Substitutions in a nanobody against the bacterial UPF0235 protein BWZ02_01255

Target sequence: MSTSPNPAAANTPAWLRPHSNGVLLRLHVQPRAGRTEVCGEFGDRLKLRVAGPPVDNKANREIIAFLAKALAVSRGEITIVRGETGRDKDVLAHGVTAAAAAAALRT

Starting nanobody, numbered sequentially along the chain: QVQLQESGGGLVQPGGSLRLSCAASGSISGYHLVGWYRQAPGKQREPVAISKSGYPITYAEPVKGRFTISRDNAQNKVYLQMNSLKPEDTAVYYCWLWKGGGGYESWGQGTQVTVSS

Predicted complex (target, then binder):
């Protein structure tokens, strides 16, 4: 009996969805924090406090940098695909499995 | 891509201890995530203990204070010390490694842990 299990579908948090070649992360962001950090869940989204002022371009770059480091991928693998100017953001992260993303970002 | 083999499972009474070992066929130094998952009968696989490069170890809430993950990079082994075992800990335990983006994910074959009074 062959078992090559992938737990991605099991115990997948509401804020994480498998996507082609990676995962979709559903974030709720809060700018003007002292440091960027995951702060649990906000509804069905992962709450992320974001360091620095709420200038969209700068906040988005900080989000991308944080996720790239946490997921051990290059910044080019992280793309904000929805909510670029809002607090609720959908982010594609390529080059990671759902198991890895959940493990890296779960508090 | 490394191959993983778990050992150290078995039958134990509640309150007992077991130490799981995971032998890797190659170097594990440089893997971003190293951890243990478990799957109980009729349930979905869940993370138990995850060691993250550059971050604190994460333990599942039911096992905090009872389980400890560790590793020996020189011998390419990962361990899970399980103390104060409970019937709810009964599961197949899987070693898991993820090297990082663009890298390999490896799963072991699993070792059975049964906690029964």
């Amino acid at each position: 009996m062959s078992t090559s299990p992938n737990p991605a579908a099991a115990n997948t948090p509401a804020w994480l969805r498998p996507h082609s070649n990676g995962v979709l992360l559903r974030l709720h962001v809060q700018p003007r924090a002292g440091r960027t950090e995951v702060c649990g869940e906000f509804g069905d989204r992962l709450k992320l406090r974001v360091a620095g002022p709420p200038v969209d371009n700068k906040a988005n770059r900080e989000i991308i940098a944080f996720l790239a480091k946490a997921l051990a991928v290059s910044r080019g693998e992280i793309t904000i695909v929805r909510g670029e100017t809002g607090r609720d953001k959908d982010v594609l992260a390529h080059g990671v499995t759902a198991a890895a993303a959940a493990a890296a970002l779960r508090t | 891509q490394v191959q993983l083999q778990e050992s150290g499972g078995g039958l134990v009474q509640p309150g007992g201890s077991l130490r799981l070992s995971c032998a890797a066929s190659g170097s594990i130094s440089g893997y971003h995530l190293v951890g243990w998952y478990r799957q109980a009968p009729g349930k979905q696989r869940e993370p138990v203990a995850i060691s993250k490069s550059g971050y604190p170890i994460t333990y599942a809430e039911p096992v905090k204070g009872r389980f400890t993950i560790s590793r020996d990079n020189a011998q390419n082994k990962v361990y899970l010390q399980m103390n104060s075992l409970k019937p709810e800990d009964t599961a197949v335990y899987y070693c898991w490694l993820w090297k990082g983006g663009g890298g390999y994910e490896s799963w072991g074959q699993g070792t059975q842990v049964t906690v029964s009074s």

All structures and outcomes here are computed predictions, with no laboratory measurement behind them.

1. The binder's Lys52, in CDR2, hydrogen-bonds to the backbone of target Ala103, Ala104 and Arg106. What does Lys52→Phe do? Prediction: Binding is weaker than in the starting design, which remains the running best. Phenylalanine keeps the contact with target Ala104 but cannot donate those hydrogen bonds, which probably explains the loss.

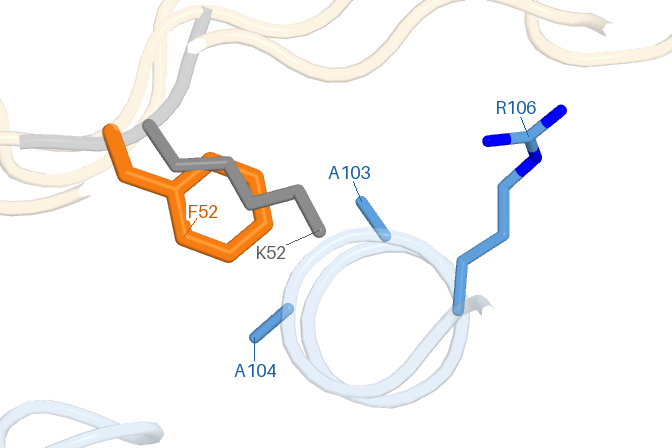
Lys52→Phe, with the old side chain gray, the new one orange, and target Ala103, Ala104 and Arg106 blue. Throughout, dashed lines are the polar contacts of just the one model drawn; the discussion ignores those that don't recur across predictions.

2. Leu33, in CDR1, rests against the target's helical Ala100 and Ala104. How does Leu33→Met fare? Prediction: It comes out about level and is not kept. Methionine touches target Ala100 and Ala103, while binder His32 and Lys52 lose their bonds to target Ala70 and Ala104, respectively. Either nonpolar side chain seems to suit these alanines.

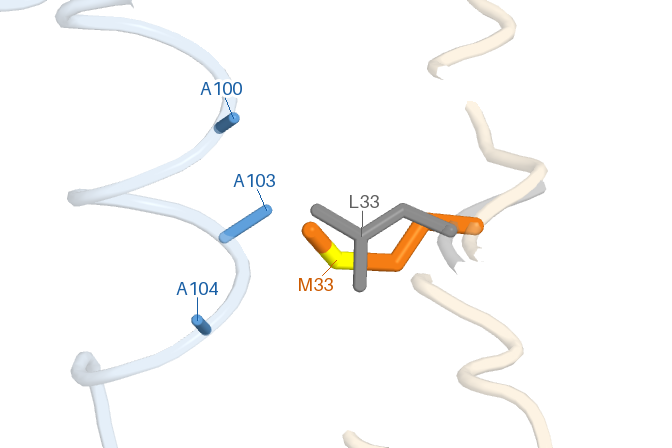
Leu33→Met beside target Ala100, Ala103 and Ala104.

3. Tyr55, in CDR2, lies against target Ala70, and Gly102, in CDR3, shares a backbone hydrogen bond with target Gly95. What follows from Tyr55→Ser/Gly102→Thr? Prediction: The modelled interaction gets weaker. Serine finds no lasting contact, and threonine touches Gly95 without bonding to it. Either loss could be responsible.

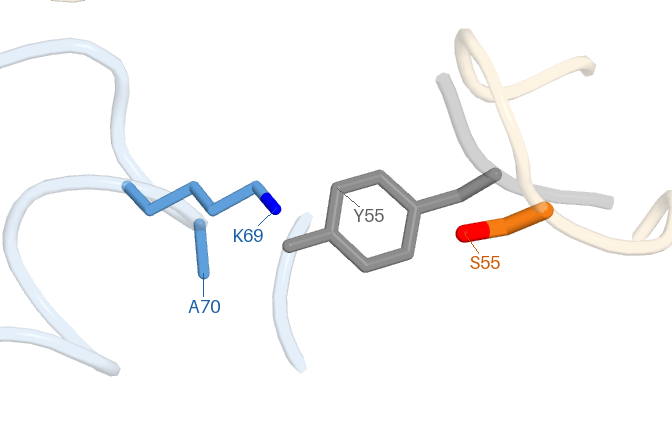
Tyr55→Ser with target Lys69 and Ala70.

4. Glu105, in CDR3, hydrogen-bonds to Thr97 in a target loop, while binder Tyr55 touches target Ala70. How does Tyr55→Thr/Glu105→Leu compare? Prediction: It is a far poorer predicted binder and cannot be placed reliably on the target. Leucine's side chain cannot bond to Thr97, a plausible cause, although the two substitutions are not separated.

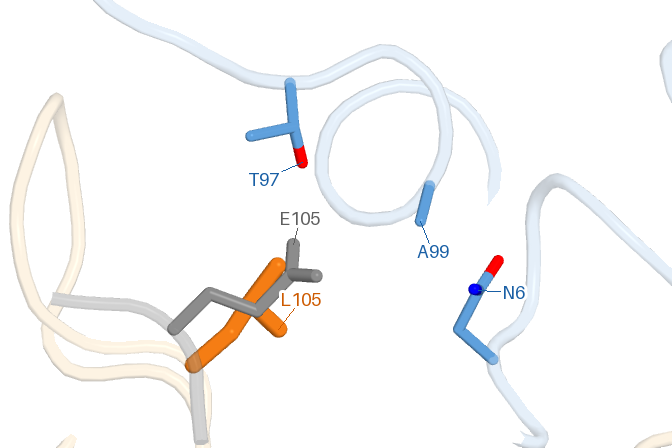
Glu105→Leu with target Asn6, Thr97 and Ala99.

5. Trp98, in CDR3, contacts target Leu71, Val96 and Ala100, and binder Leu33 meets target Ala100 and Ala104. What does Leu33→Met/Trp98→Tyr do? Prediction: The modelled interaction gets stronger, and this variant becomes the running best. Tyrosine keeps the Ala100 contact and hydrogen-bonds to the Leu71 backbone, while methionine spans target Ala100, Ala103 and Ala104. Framework Gln44 gains a bond to target Ala10, though binder Lys52 and Gly102 lose theirs to target Arg106 and Gly95. Since methionine alone was neutral, the gain likely comes from tyrosine's ring and hydroxyl, alone or together with methionine.

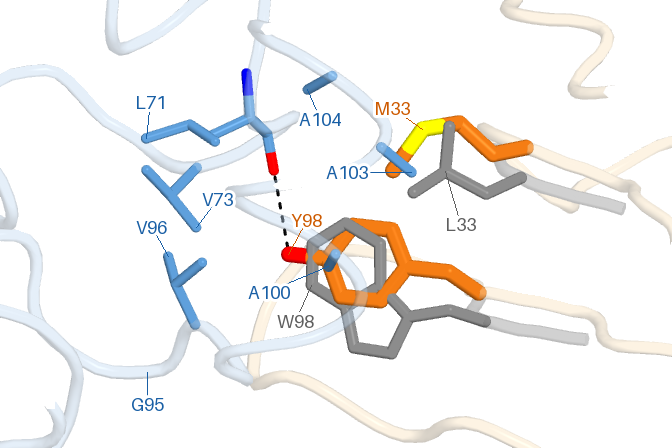
Leu33→Met/Trp98→Tyr among target Leu71, Val96, Ala100, Ala103 and Ala104.

6. Gly100, in CDR3, only grazes target Leu71 and Ala72. What is the effect of Gly100→Leu? Prediction: Binding is much weaker in the model. Leucine settles against Ala72, but binder His32 loses its hold on target Ala70 and Ala72, and framework contacts shift near the target's N-terminus. The loop may need glycine's small size or backbone freedom.

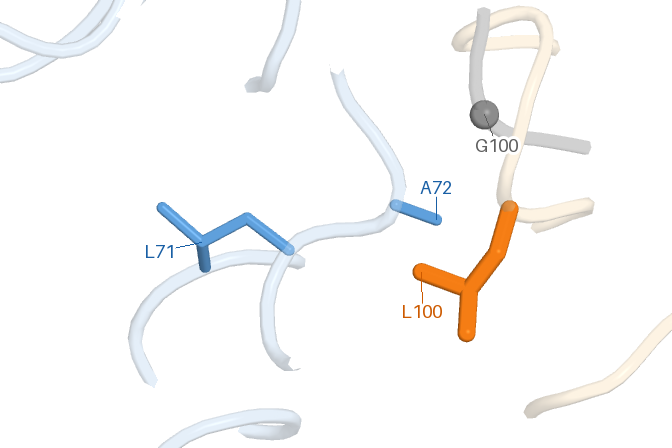
Gly100→Leu beside target Leu71 and Ala72.

7. The backbone of Gly101, in CDR3, hydrogen-bonds to that of target Ala72. How does Gly101→Asn fare? Prediction: The substitution is predicted to be harmless, but brings no gain and is not kept. The bond survives, presumably because it needs no particular side chain, though binder Gln44 loses its bond to target Ala10.

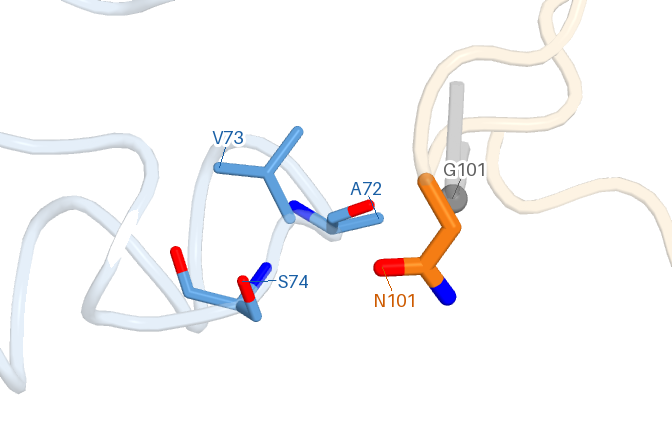
Gly101→Asn with target Ala72, Val73 and Ser74.

8. In the running best, Lys52 only brushes target Ala103, Ala104 and Arg106, while binder Tyr98 bonds to target Leu71 and touches Ala100. What does Lys52→Asn/Tyr98→His do? Prediction: It comes out far behind. Asparagine bonds to the backbone of target Ala70, while binder His32 loses its own bond there. The new histidine touches target Val96, Thr97 and Ala100 without bonding to Leu71. Its shorter reach is a likely cause, but asparagine may contribute.

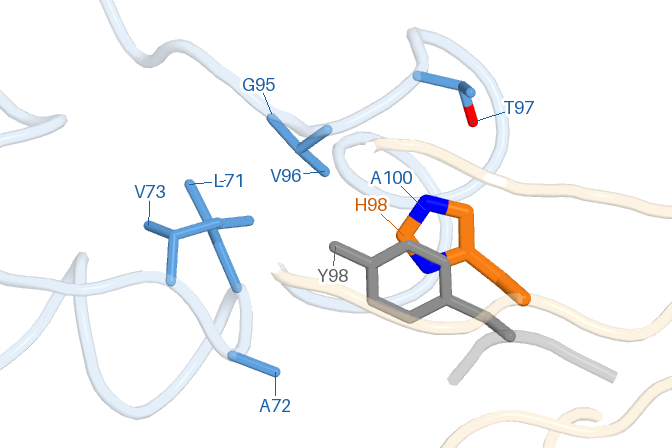
Tyr98→His among target Leu71, Val96, Thr97 and Ala100.

9. Binder Glu105 both touches and hydrogen-bonds to target Thr97. What happens with Glu105→Gln? Prediction: The variant is a poorer predicted binder. Glutamine preserves those interactions, and binder Tyr37 and Trp107 even gain contacts with target Ala99, so the contacts do not explain the result. Glutamate's negative charge may matter.

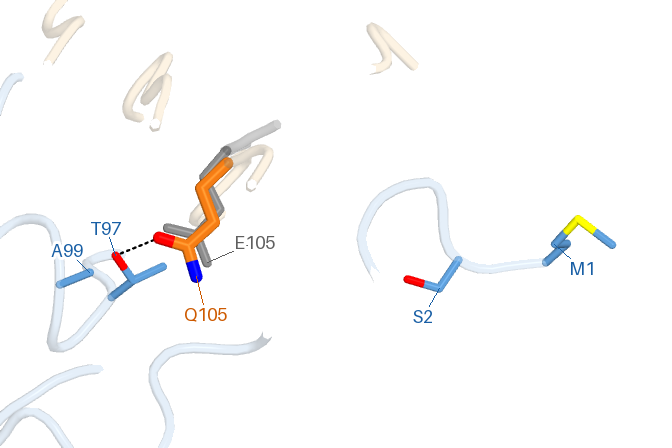
Glu105→Gln with target Met1, Ser2, Thr97 and Ala99.

10. Binder Tyr98 lies on target Ala100 and bonds to the Leu71 backbone. How does Tyr98→Lys compare? Prediction: The modelled interaction gets much weaker, with no dependable arrangement of the complex. Lysine can donate hydrogen bonds, but its flexible, charged chain is probably a poor replacement for a ring on this largely nonpolar patch.

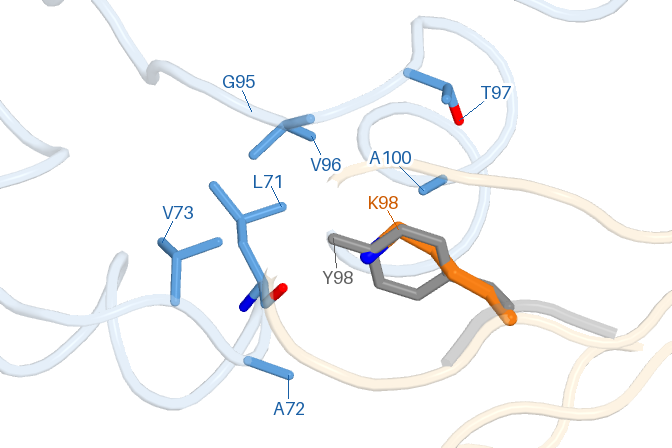
Tyr98→Lys laid onto the earlier design's pose, near target Leu71, Val96 and Ala100.

11. Binder Tyr98 engages target Leu71 and Ala100, while binder Gly100 skims target Leu71 and Ala72. What follows from Tyr98→Ile/Gly100→Ile? Prediction: The variant falls far behind, and its position on the target is uncertain. Losing tyrosine's ring and hydroxyl could hurt, as could bulk at position 100, where leucine was already costly.

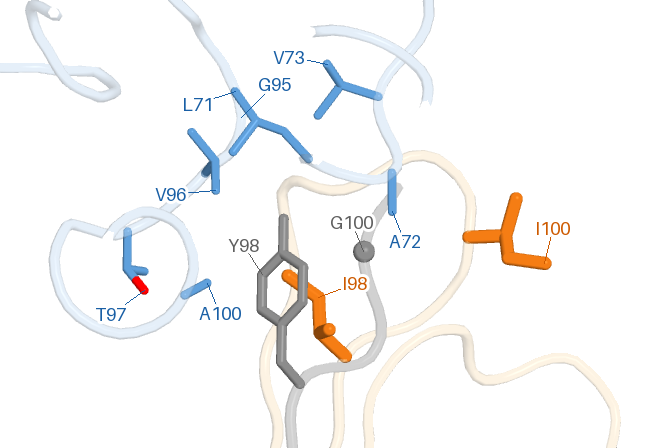
Tyr98→Ile/Gly100→Ile with target Leu71, Ala72, Val96 and Ala100.

12. Thr58, in CDR2, has only marginal contact with target Arg106 and Thr107, whereas binder Tyr98 bonds to target Leu71. What does Thr58→Val/Tyr98→Asn do? Prediction: The pair is predicted to be very harmful, and no trustworthy complex emerges. Short, nonaromatic asparagine is the likelier cause, given the other results at position 98, but valine is not tested alone.

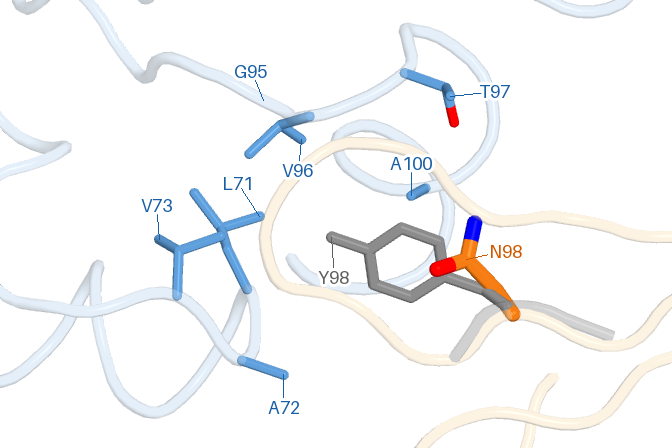
Tyr98→Asn laid onto the earlier design's pose, near target Leu71, Val96 and Ala100.

13. Binder Tyr55 sits against Ala70 in a target helix. How does Tyr55→Arg fare? Prediction: Modelled binding is essentially unchanged, and tyrosine stays. Arginine leaves Ala70 and only grazes target Ala104, while some framework contacts shift. This suggests that the ring at position 55 is not essential.

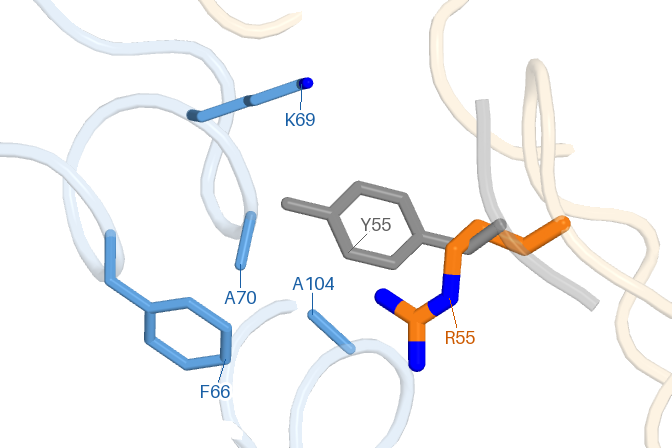
Tyr55→Arg with target Phe66, Lys69, Ala70 and Ala104.

14. Binder Gly100 lightly touches target Leu71 and Ala72, and binder Gly101 bonds to the Ala72 backbone. What is the effect of Gly100→Asp/Gly101→Asn? Prediction: This is a much poorer predicted binder, with no well-defined placement. Because Gly101→Asn alone was neutral, aspartate is probably responsible, perhaps by restricting the loop or putting charge beside nonpolar residues.

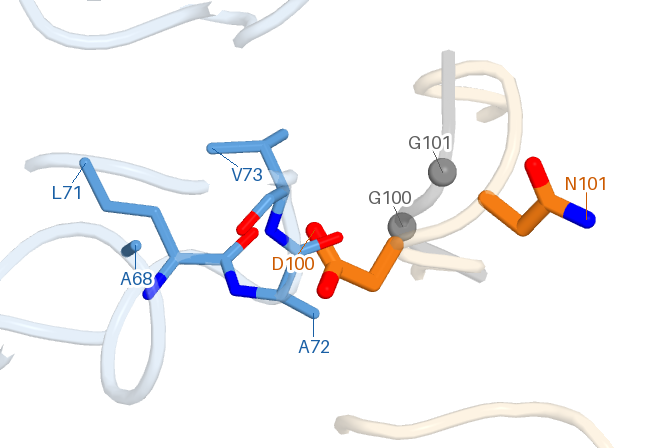
Gly100→Asp/Gly101→Asn laid onto the earlier design's pose, near target Leu71, Ala72 and Val73.

15. Trp96, in CDR3, covers the target's helical Ala99, Ala100 and Ala103, and binder Glu105 bonds to target Thr97. How does Trp96→Val/Glu105→Ser compare? Prediction: It comes out far behind, and the complex cannot be modelled with confidence. Valine probably covers less of the helix, and serine may fall short of Thr97, but their shares of the loss are unknown.

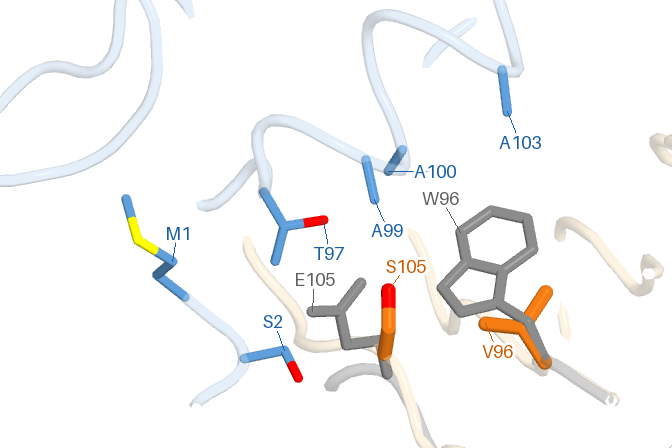
Trp96→Val/Glu105→Ser laid onto the earlier design's pose, near target Thr97, Ala99, Ala100 and Ala103.

16. Binder Gly100 borders target Leu71 and Ala72, and binder Gly101 pairs with the Ala72 backbone. What happens with Gly100→Ser/Gly101→Thr? Prediction: The modelled interaction gets weaker. Serine just reaches Ala72, threonine holds no stable contact, and binder His32 lets go of target Ala70 and Ala72. The added side chains may reshape the loop, and either could be the cause.

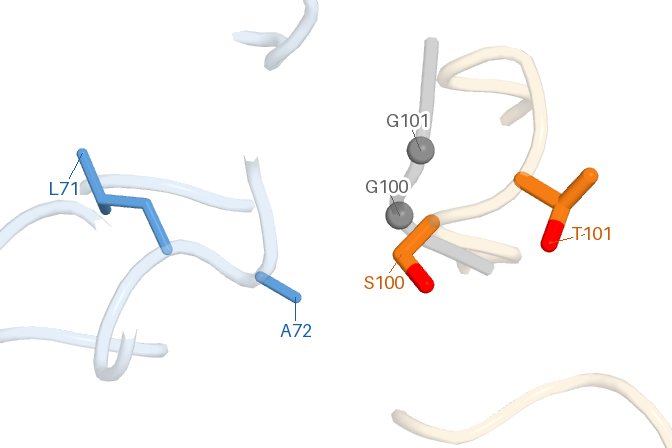
Gly100→Ser/Gly101→Thr beside target Leu71 and Ala72.

17. Binder Lys52 makes only glancing contact with target Ala103, Ala104 and Arg106. What does Lys52→Gln do? Prediction: The variant is a better predicted binder and becomes the running best. Glutamine hydrogen-bonds to the backbone of target Ala70 and rests on Ala104. Bridging these helical sites seems to outweigh contacts lost elsewhere, including that of binder Met33 with target Ala103. Asparagine also bonded to Ala70, but the accompanying Tyr98→His may have masked any benefit.

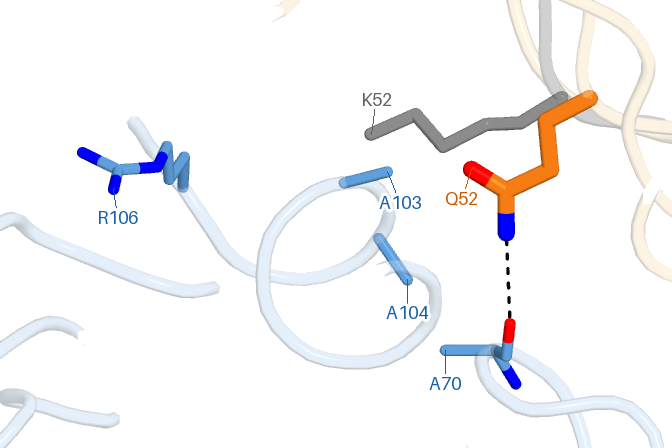
Lys52→Gln with target Ala70, Ala103, Ala104 and Arg106.

The overall best design carries Leu33→Met/Lys52→Gln/Trp98→Tyr. It comes out far ahead of the start in the prediction, and its interface is modelled with confidence.

Final sequence: QVQLQESGGGLVQPGGSLRLSCAASGSISGYHMVGWYRQAPGKQREPVAISQSGYPITYAEPVKGRFTISRDNAQNKVYLQMNSLKPEDTAVYYCWLYKGGGGYESWGQGTQVTVSS

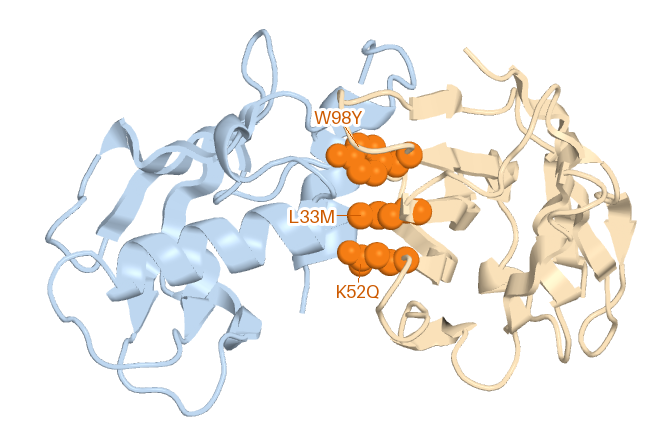
The final complex, with the target pale blue, the binder pale orange and the side chains that differ from the start as orange spheres.

The predictions favor a binder that covers the target's helical alanines with nonpolar side chains and hydrogen-bonds to the exposed backbone nearby. Binder Trp96, Ile50 and Met33 cover target Ala99, Ala100, Ala103 and Ala104, although leucine did about as well at position 33 in the starting design. Binder His32 and Gln52 bond to the backbone of target Ala70, binder Tyr98 to that of Leu71, and binder Gly101 to that of Ala72.

Among the side chains tried, the models prefer a hydroxyl-bearing ring at binder position 98, glutamine's neutral amide at 52, and glutamate at 105, facing target Thr97. Position 100 fares best as glycine despite its slight contact, whereas 55 tolerates arginine and 101 asparagine. The predictions argue against phenylalanine at 52, a side chain at 100, removing the charge at 105, or exchanging Tyr98 for a shorter or nonaromatic residue.